Minibinder mutants against an HNH nuclease domain-containing protein

The target is an HNH nuclease domain-containing protein from Undibacterium, possibly a single domain of it.

Target sequence: MSGNDPDVCRKDQCGAWICRKYYGNRESQYGWEIDHIKPESEEGGDELSNLRPLQWENNARKQEGRLTCPVTASGKNNISSN

Starting binder sequence: DESNYFKFLSSSEKKELDEMMQKLFRQLKKDPSPAVFSTLVRDLEKAVKKMNSDEAKELLEDLEEAKTAEEVLPGIIFFITIYPPEESQ

Backbone model:
């Protein structure tokens, strides 16, 4: 959640907070990126059903396309697990 | 209604947006002109306007400010993807 700005925040599939205005921002805990659920290397397409928003660390820490979900929400913040 | 942060679009609404986004990307790869972009985004705005929700209002604001296809896609993904309820499991 950004300051007093009425931003819209939701949770990604791992349960981490993401906020609309922080798209592509890896400097914010609320930053997020677009992930292909089925990777393009496995013939995954760009249809909306194959795309999901992921908090940037959750996106970067996937293993072979699988979510490991190191980041989840705690109150108004995100917390990272080892 | 703030008790339901995560709204689900109908299957037909998701399919319509999906088809329009695929068309947007394909046509802009052929002709990345501002005129083609504006025409395609206007069609998206008309479809989103029918969806009458708080999320659709936020998406319309994003579409009105968008200058590239890369700016349009994040707004759509943010508002229409399904989030499993954390207490349903």
């Amino acid at each position: 959640m950004s300051g007093n700005d009425p931003d819209v925040c939701r949770k990604d599939q791992c349960g981490a907070w993401i906020c609309r205005k922080y798209y592509g921002n890896r400097e914010s805990q609320y930053g997020w990126e677009i992930d292909h659920i089925k990777p393009e290397s496995e013939e995954g397409g760009d249809e909306l059903s194959n795309l999901r928003p992921l908090q940037w660390e959750n996106n970067a820490r996937k293993q072979e396309g699988r979510l490991t979900c190191p980041v989840t929400a705690s109150g108004k913040n995100n917390i990272s697990s080892n | 209604d703030e008790s339901n942060y995560f709204k689900f679009l109908s299957s037909s609404e998701k399919k319509e947006l999906d088809e329009m986004m695929q068309k947007l990307f394909r046509q802009l790869k052929k002709d990345p002109s501002p005129a083609v972009f504006s025409t395609l985004v206007r069609d998206l705005e008309k479809a989103v306007k029918k969806m009458n929700s708080d999320e659709a209002k936020e998406l319309l604001e994003d579409l009105e400010e968008a200058k590239t296809a890369e700016e349009v896609l994040p707004g759509i993904i943010f508002f229409i993807t399904i989030y499993p309820p954390e207490e349903s499991q």

All structures and binding effects described here, however plausible, come from computation and have not been measured.

The first mutant changes the binder's isoleucine 77 to valine. Ile77, in helix 4, rests against the target's Ile34, Leu48, Leu51, Arg52 and Pro53. The mutation is predicted to strengthen binding. Valine keeps these partners except Leu48, so the shorter branched side chain may sit more comfortably in this largely nonpolar patch. This mutant becomes the parent, the design on which further mutations are made.

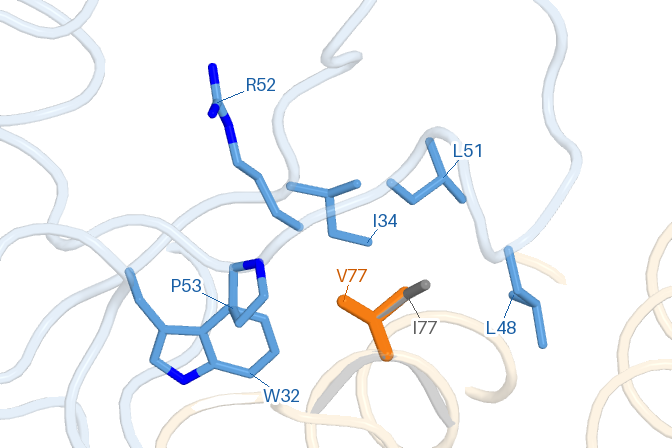
Isoleucine 77 to valine near the target's Ile34, Leu51 and Pro53, with the old side chain gray, the new one orange and target residues blue. Dashes in these pictures mark polar contacts in a single prediction; the text goes by what most predictions agree on, which may be fewer bonds.

The next mutant combines aspartate 18 to leucine, phenylalanine 78 to tryptophan, isoleucine 80 to leucine and glutamate 86 to alanine. Asp18 hydrogen-bonds to the backbone of the target's Leu48, a residue Ile80 also touches, and Glu86 has no lasting contact. Phe78 lies among the target's Val8, Cys9, Arg10, Ile18, Cys19, Arg20 and Trp32. Predicted affinity falls. Trp78 and Leu80 keep the old partners, but Leu18 loses contact and the binder moves on the target. The missing hydrogen bond or the bulkier ring could be responsible.

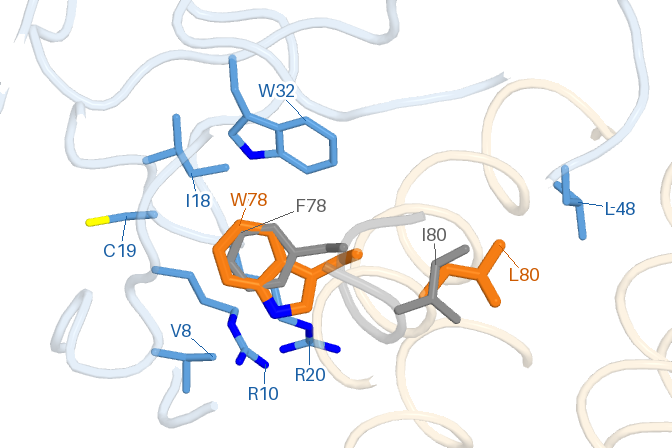
Phenylalanine 78 to tryptophan and isoleucine 80 to leucine, with the target's Arg10, Trp32 and Leu48.

Another changes aspartate 62 to asparagine, proline 74 to methionine, valine 77 to phenylalanine and phenylalanine 78 to tyrosine. Asp62 forms a salt bridge with the target's Arg20, Pro74 touches its Tyr23 and Trp32, and Val77 and Phe78 occupy the sites just described. Binding is predicted to weaken sharply. No reliable complex emerges, so crowding by the larger side chains and loss of the charge pair are only candidate causes.

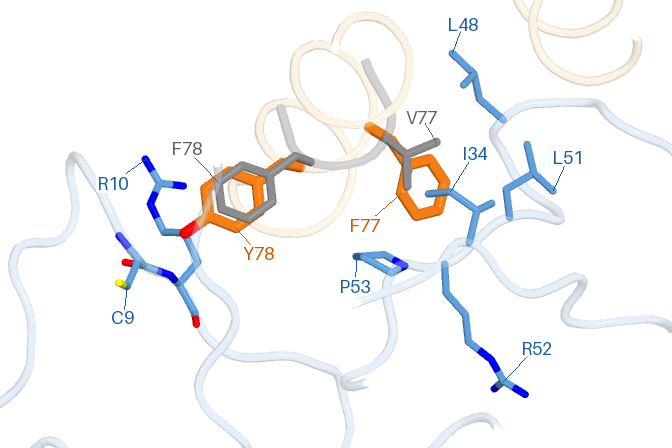
Phenylalanine 78 to tyrosine and valine 77 to phenylalanine, with the target's Arg10, Ile34 and Leu51.

Proline 74 to threonine and phenylalanine 78 to tyrosine are then paired with serine 88 to leucine. Pro74 and Phe78 flank the target's Trp32, while Ser88 makes no steady contact. Predicted affinity rises, giving a new parent. The binder repositions, with Thr74 hydrogen-bonding to the target's Arg20 and Tyr78 to the backbone of its Val8, Arg10, Ile18 and Arg20. Leu88 only grazes the target, and the binder's Glu70 gains a hydrogen bond to the target's Tyr23. The added polar contacts may explain the gain, and tyrosine alone is unlikely to account for the previous result.

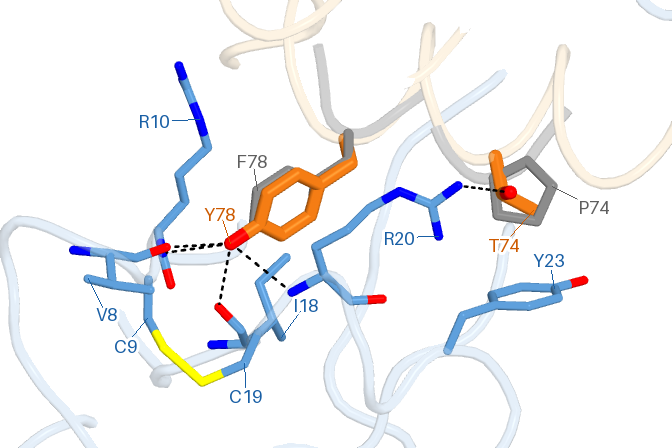
Phenylalanine 78 to tyrosine and proline 74 to threonine, with the target's Val8, Arg10, Arg20 and Tyr23.

Tyrosine 78 to glutamine is tried alone. Besides its hydrogen bonds, Tyr78 lays its ring against the target's Arg10, Ile18, Cys19, Arg20 and Trp32. Predicted affinity drops steeply, and the binder has no dependable placement. Glutamine can hydrogen-bond too, which suggests that the broad aromatic surface is what this pocket needs. The parent keeps Tyr78.

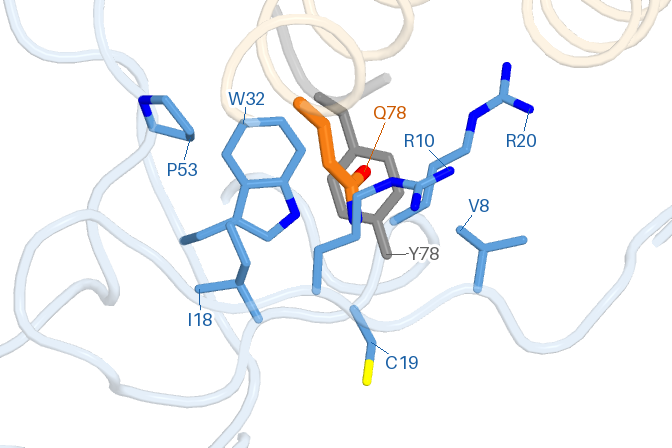
Tyrosine 78 to glutamine among the target's Arg10, Ile18, Arg20 and Trp32.

The following mutant carries glutamate 61 to alanine, threonine 74 to alanine, tyrosine 78 to phenylalanine and isoleucine 82 to serine. Glu61 has no regular partner, Thr74 and Tyr78 make the hydrogen bonds above, and Ile82 brushes the target's Arg10. The set is predicted to strengthen binding and is carried forward. In a shifted complex, Ser82 hydrogen-bonds to the target's Arg10 through both backbone and side chain, and the binder's Glu55 forms a salt bridge with the same arginine. Ala74 touches the target's Tyr23 and Phe78 refills the pocket. Better pairing with the arginine plausibly outweighs the hydrogen bonds given up, though no mutation is isolated.

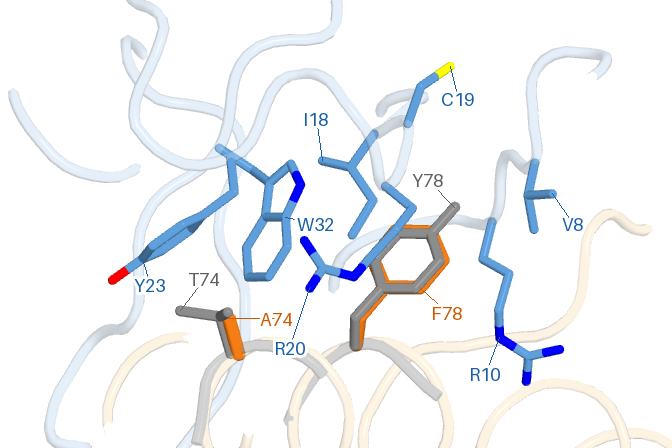
Tyrosine 78 to phenylalanine and threonine 74 to alanine, with the target's Arg10, Arg20, Tyr23 and Trp32.

Glutamate 55 to aspartate shortens the acid that pairs with the target's Arg10. Predicted affinity is essentially unchanged. Asp55 keeps the salt bridge, so charge seems to matter more than length here. The parent retains glutamate.

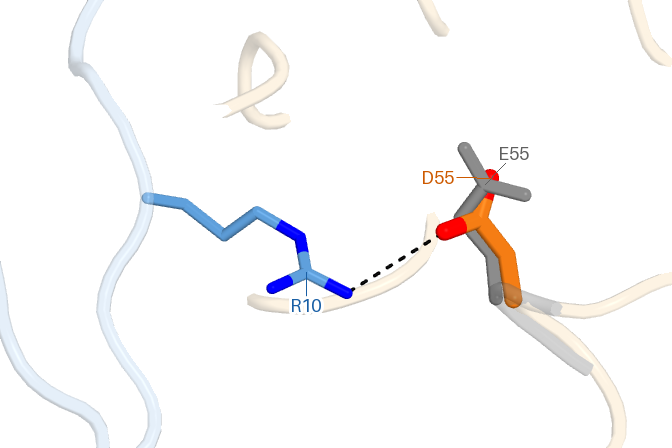
Glutamate 55 to aspartate beside the target's Arg10.

Next come asparagine 4 to glutamine, aspartate 18 to glutamine, glutamate 70 to serine and tyrosine 83 to methionine. Asn4 skims the target's Arg10, Asp18 bonds to its Leu48 backbone, and Glu70 bonds to its Tyr23. Tyr83 lies along the target's Lys11, Asp12 and Gln13, with a backbone hydrogen bond to Lys11. Together the mutations are predicted to weaken binding greatly. Gln18 and Ser70 lose the hydrogen bonds, and Met83 keeps only the backbone link, so several losses probably add up.

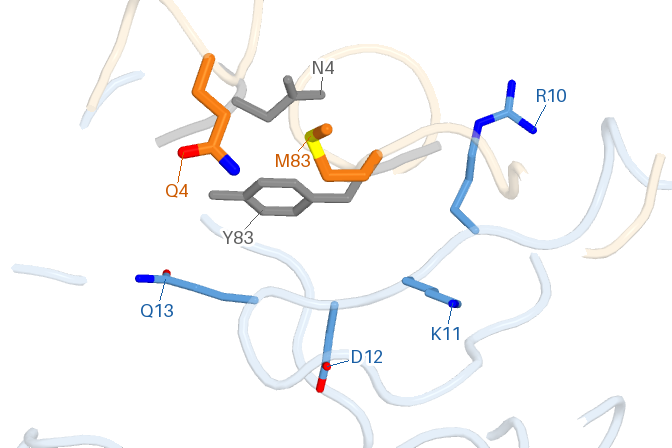
Tyrosine 83 to methionine and asparagine 4 to glutamine, with the target's Arg10, Lys11, Asp12 and Gln13.

A further mutant has leucine 73 to glycine, glycine 75 to valine, isoleucine 76 to methionine and tyrosine 83 to tryptophan. Leu73 meets the target's Ile34, Gly75 lightly touches its Arg20, Ile76 meets its Leu48, and Tyr83 covers its Lys11 to Gln13. Predicted affinity declines. Met76 preserves its contact, but Gly73 hardly reaches the target and Trp83 holds only the target's Lys11. Reduced packing may be the cause, and glycine could also loosen helix 4.

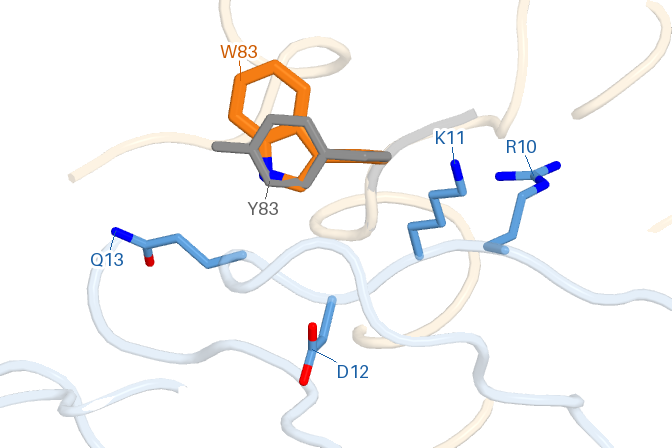
Tyrosine 83 to tryptophan beside the target's Lys11, Asp12 and Gln13.

Glutamate 70 to phenylalanine replaces a residue that both leans on and hydrogen-bonds to the target's Tyr23. This is predicted to weaken binding. Phe70 makes only glancing contact, so the new ring apparently offers no stacking to make up for the hydrogen bond. Glu70 stays.

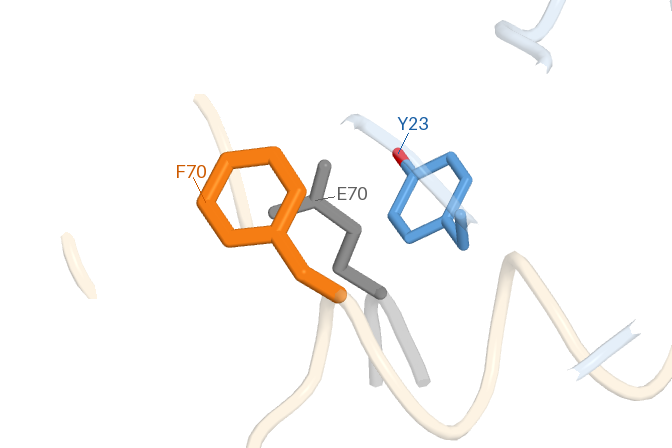
Glutamate 70 to phenylalanine beside the target's Tyr23.

Phenylalanine 6 to tyrosine alters a loop residue with no persistent target contact in the parent. Predicted affinity rises, and this mutant becomes the parent. Tyr6 settles against the target's Leu48 and Ser49, displacing the binder's Tyr5. In helix 1, Phe25 gains contact with the target's Asp46 and Leu51, and Lys29 forms a salt bridge with its Glu40. The hydroxyl may suit this partly polar edge and help seat the helix, although it makes no evident hydrogen bond to the target.

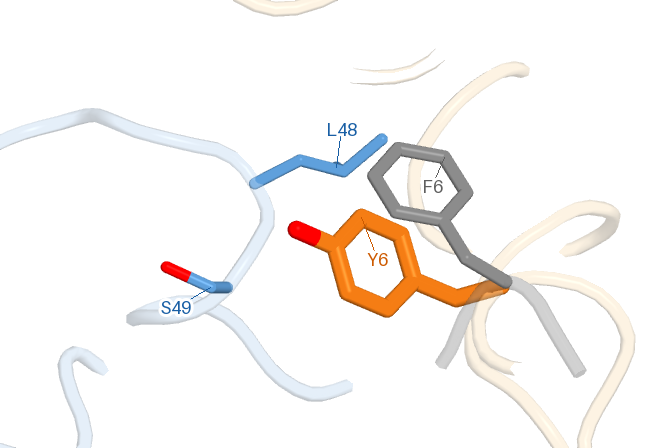
Phenylalanine 6 to tyrosine beside the target's Leu48 and Ser49.

Leucine 17 to valine, phenylalanine 25 to tyrosine and phenylalanine 78 to serine are made together. Leu17 touches the target's Leu48, Phe25 its Asp46 and Leu51, and Phe78 fills the pocket beside its Trp32. The predicted loss of affinity is large, with no credible binding arrangement. Removing the ring at 78 is the likeliest cause, given the glutamine result.

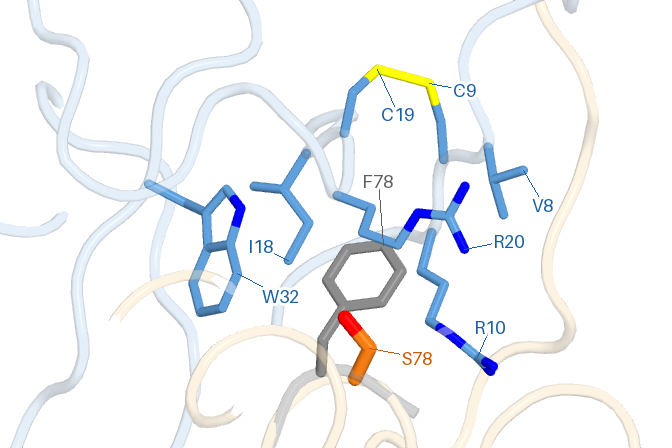
Phenylalanine 78 to serine among the target's Arg10, Ile18, Arg20 and Trp32.

Another mutant brings aspartate 18 to asparagine, alanine 74 to valine, serine 82 to aspartate and tyrosine 83 to isoleucine. On the target, Asp18 bonds to the Leu48 backbone, Ala74 touches Tyr23 and Trp32, Ser82 bonds to Arg10, and Tyr83 follows Lys11 to Gln13. Binding is predicted to weaken markedly. Val74 keeps its partners and Asp82 forms a salt bridge with the target's Arg10, but Asn18 and Ile83 disengage as the binder shifts. The new charge pair seems unable to offset these losses.

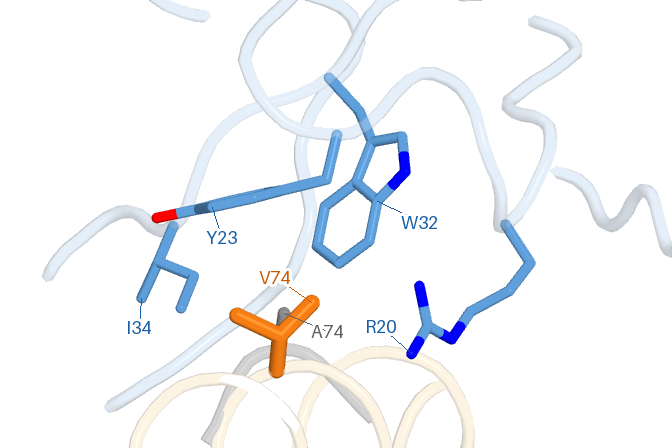
Alanine 74 to valine near the target's Tyr23 and Trp32.

Glutamate 71 to leucine is combined with phenylalanine 78 to alanine and isoleucine 80 to lysine. The Glu71 backbone bonds to the target's Arg20, Phe78 sits in its pocket, and Ile80 grazes the target's Leu48. Predicted affinity plunges, and no trustworthy complex forms. An emptied pocket again offers the simplest explanation, though the other mutations may contribute.

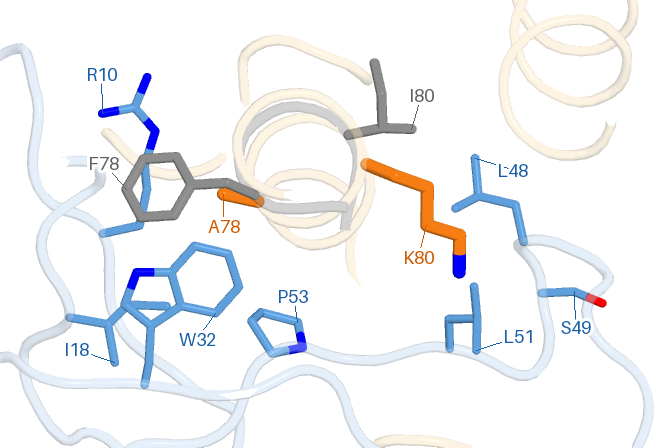
Phenylalanine 78 to alanine and isoleucine 80 to lysine, with the target's Ile18, Trp32 and Leu48.

The next set is phenylalanine 25 to leucine, aspartate 62 to alanine and serine 82 to alanine. Phe25 spans the target's Asp46 and Leu51, while Asp62 and Ser82 engage its Arg20 and Arg10, respectively. These mutations are predicted to weaken binding substantially. Leu25 no longer reaches the target's Leu51, Ala62 cannot form the salt bridge, and Ala82 loses the hydrogen bonds. Stripping polar partners from both arginines is probably costly.

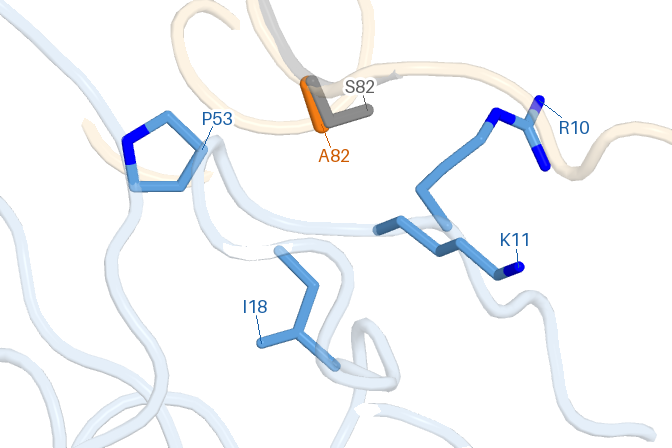
Serine 82 to alanine beside the target's Arg10.

Threonine 81 to serine removes a methyl group from a residue in light contact with the target's Leu48, Leu51, Arg52 and Pro53. Predicted affinity falls a long way. Ser81 has the same faint contacts, so these do not explain the drop. Farther off, the binder's Tyr6 loses its partners and Lys29 its bridge to the target's Glu40, hinting that threonine helps position the binder.

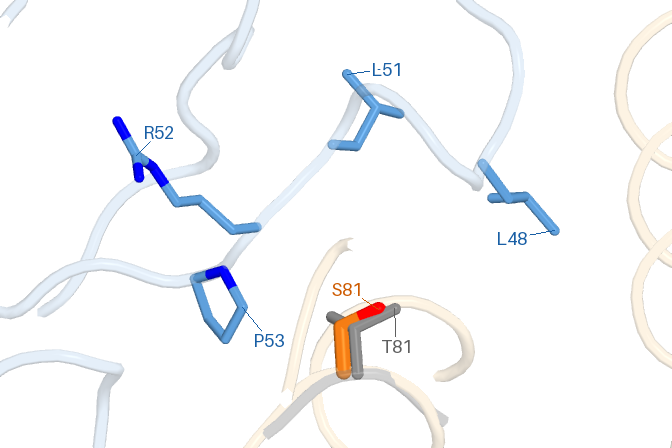
Threonine 81 to serine near the target's Leu48, Leu51, Arg52 and Pro53.

Aspartate 18 to glutamate, leucine 73 to valine, valine 77 to isoleucine and tyrosine 83 to glutamate make up another mutant. On the target, Asp18 bonds to the Leu48 backbone, Leu73 now only skims Ile34, Val77 occupies the patch around Leu51, and Tyr83 covers Lys11 to Gln13. A large fall in affinity is predicted. Glu18 keeps the hydrogen bond and positions 73 and 77 change little in their contacts, but Glu83 retains only its backbone link. Losing that ring and restoring the less favored isoleucine may both count.

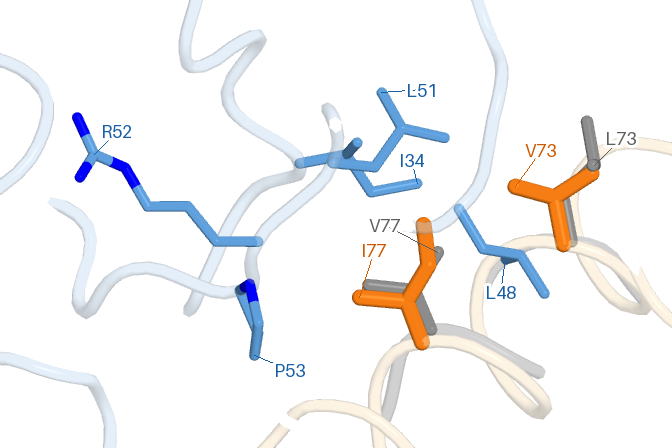
Valine 77 to isoleucine and leucine 73 to valine, with the target's Ile34, Leu51 and Pro53.

Aspartate 18 to threonine is tested alone. Asp18 touches the target's Glu47 as well as bonding to its Leu48 backbone. The mutation is predicted to weaken binding severely. Thr18 still touches the target's Glu47 but loses the hydrogen bond, and the salt bridges of the binder's Lys29 and Glu55 disappear. The carboxylate probably anchors helix 1, which may also bear on the earlier leucine, glutamine and asparagine mutants.

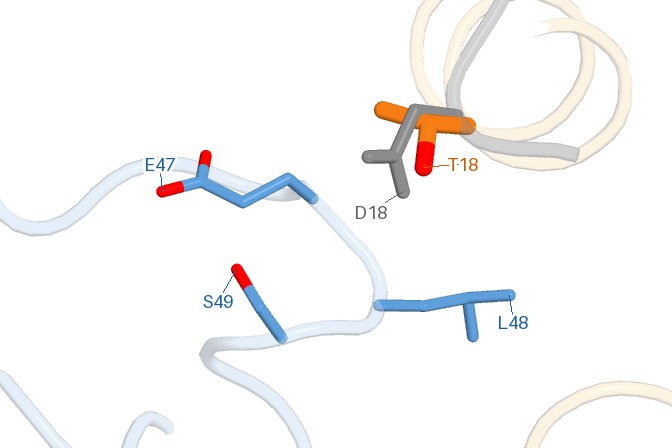
Aspartate 18 to threonine near the target's Glu47, Leu48 and Ser49.

Glutamate 70 to aspartate shortens the side chain that hydrogen-bonds to the target's Tyr23. Predicted affinity falls, and the parent is kept. Asp70 scarcely reaches the tyrosine and loses the bond, suggesting that length matters here as well as charge.

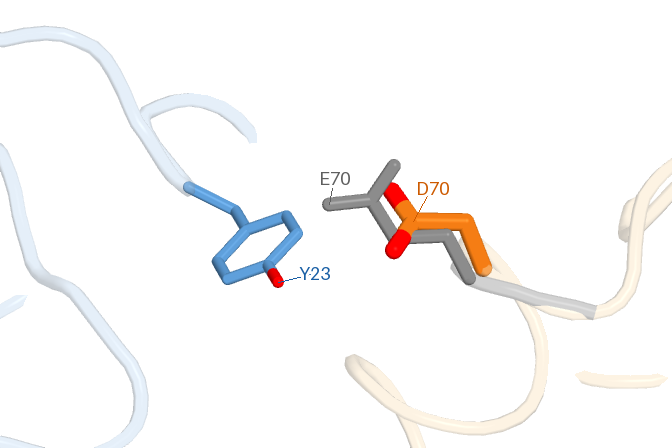
Glutamate 70 to aspartate beside the target's Tyr23.

The best design overall is the parent that gained Tyr6, predicted to bind far more strongly than the start and with a confidently modelled interface. Its mutations are phenylalanine 6 to tyrosine, glutamate 61 to alanine, proline 74 to alanine, isoleucine 77 to valine, isoleucine 82 to serine and serine 88 to leucine.

Final binder sequence: DESNYYKFLSSSEKKELDEMMQKLFRQLKKDPSPAVFSTLVRDLEKAVKKMNSDEAKELLADLEEAKTAEEVLAGIVFFITSYPPEELQ

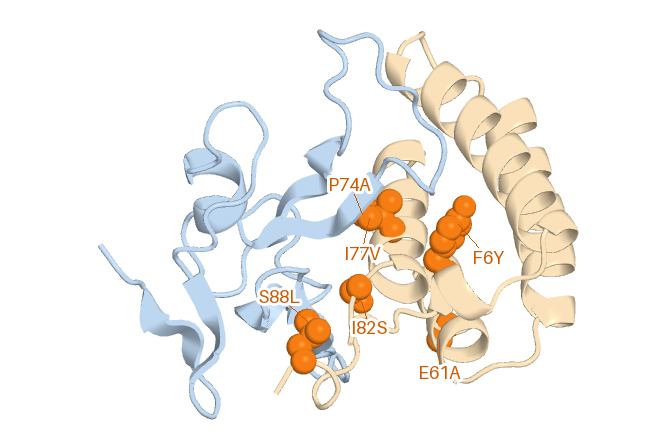
The final complex, with the target pale blue, the binder pale orange and side chains that differ from the start as orange spheres.

The predictions favor a binder with phenylalanine or tyrosine at 78, in the pocket lined by the target's Arg10, Ile18, Arg20 and Trp32, and a compact valine at 77 against its Ile34, Leu51 and Pro53. Around this core they favor aspartate at 18 for the target's Leu48 backbone, glutamate at 70 for its Tyr23, tyrosine at 6 near its Leu48 and Ser49, and threonine at 81. On evidence mostly from combined mutations, they also favor serine at 82 and an acid at 55 for the target's Arg10, aspartate at 62 for its Arg20, and tyrosine at 83 along its Lys11 to Gln13. The changes to avoid are removing the ring at 78, enlarging 77, trimming 70 or 81, and giving up the carboxylate at 18.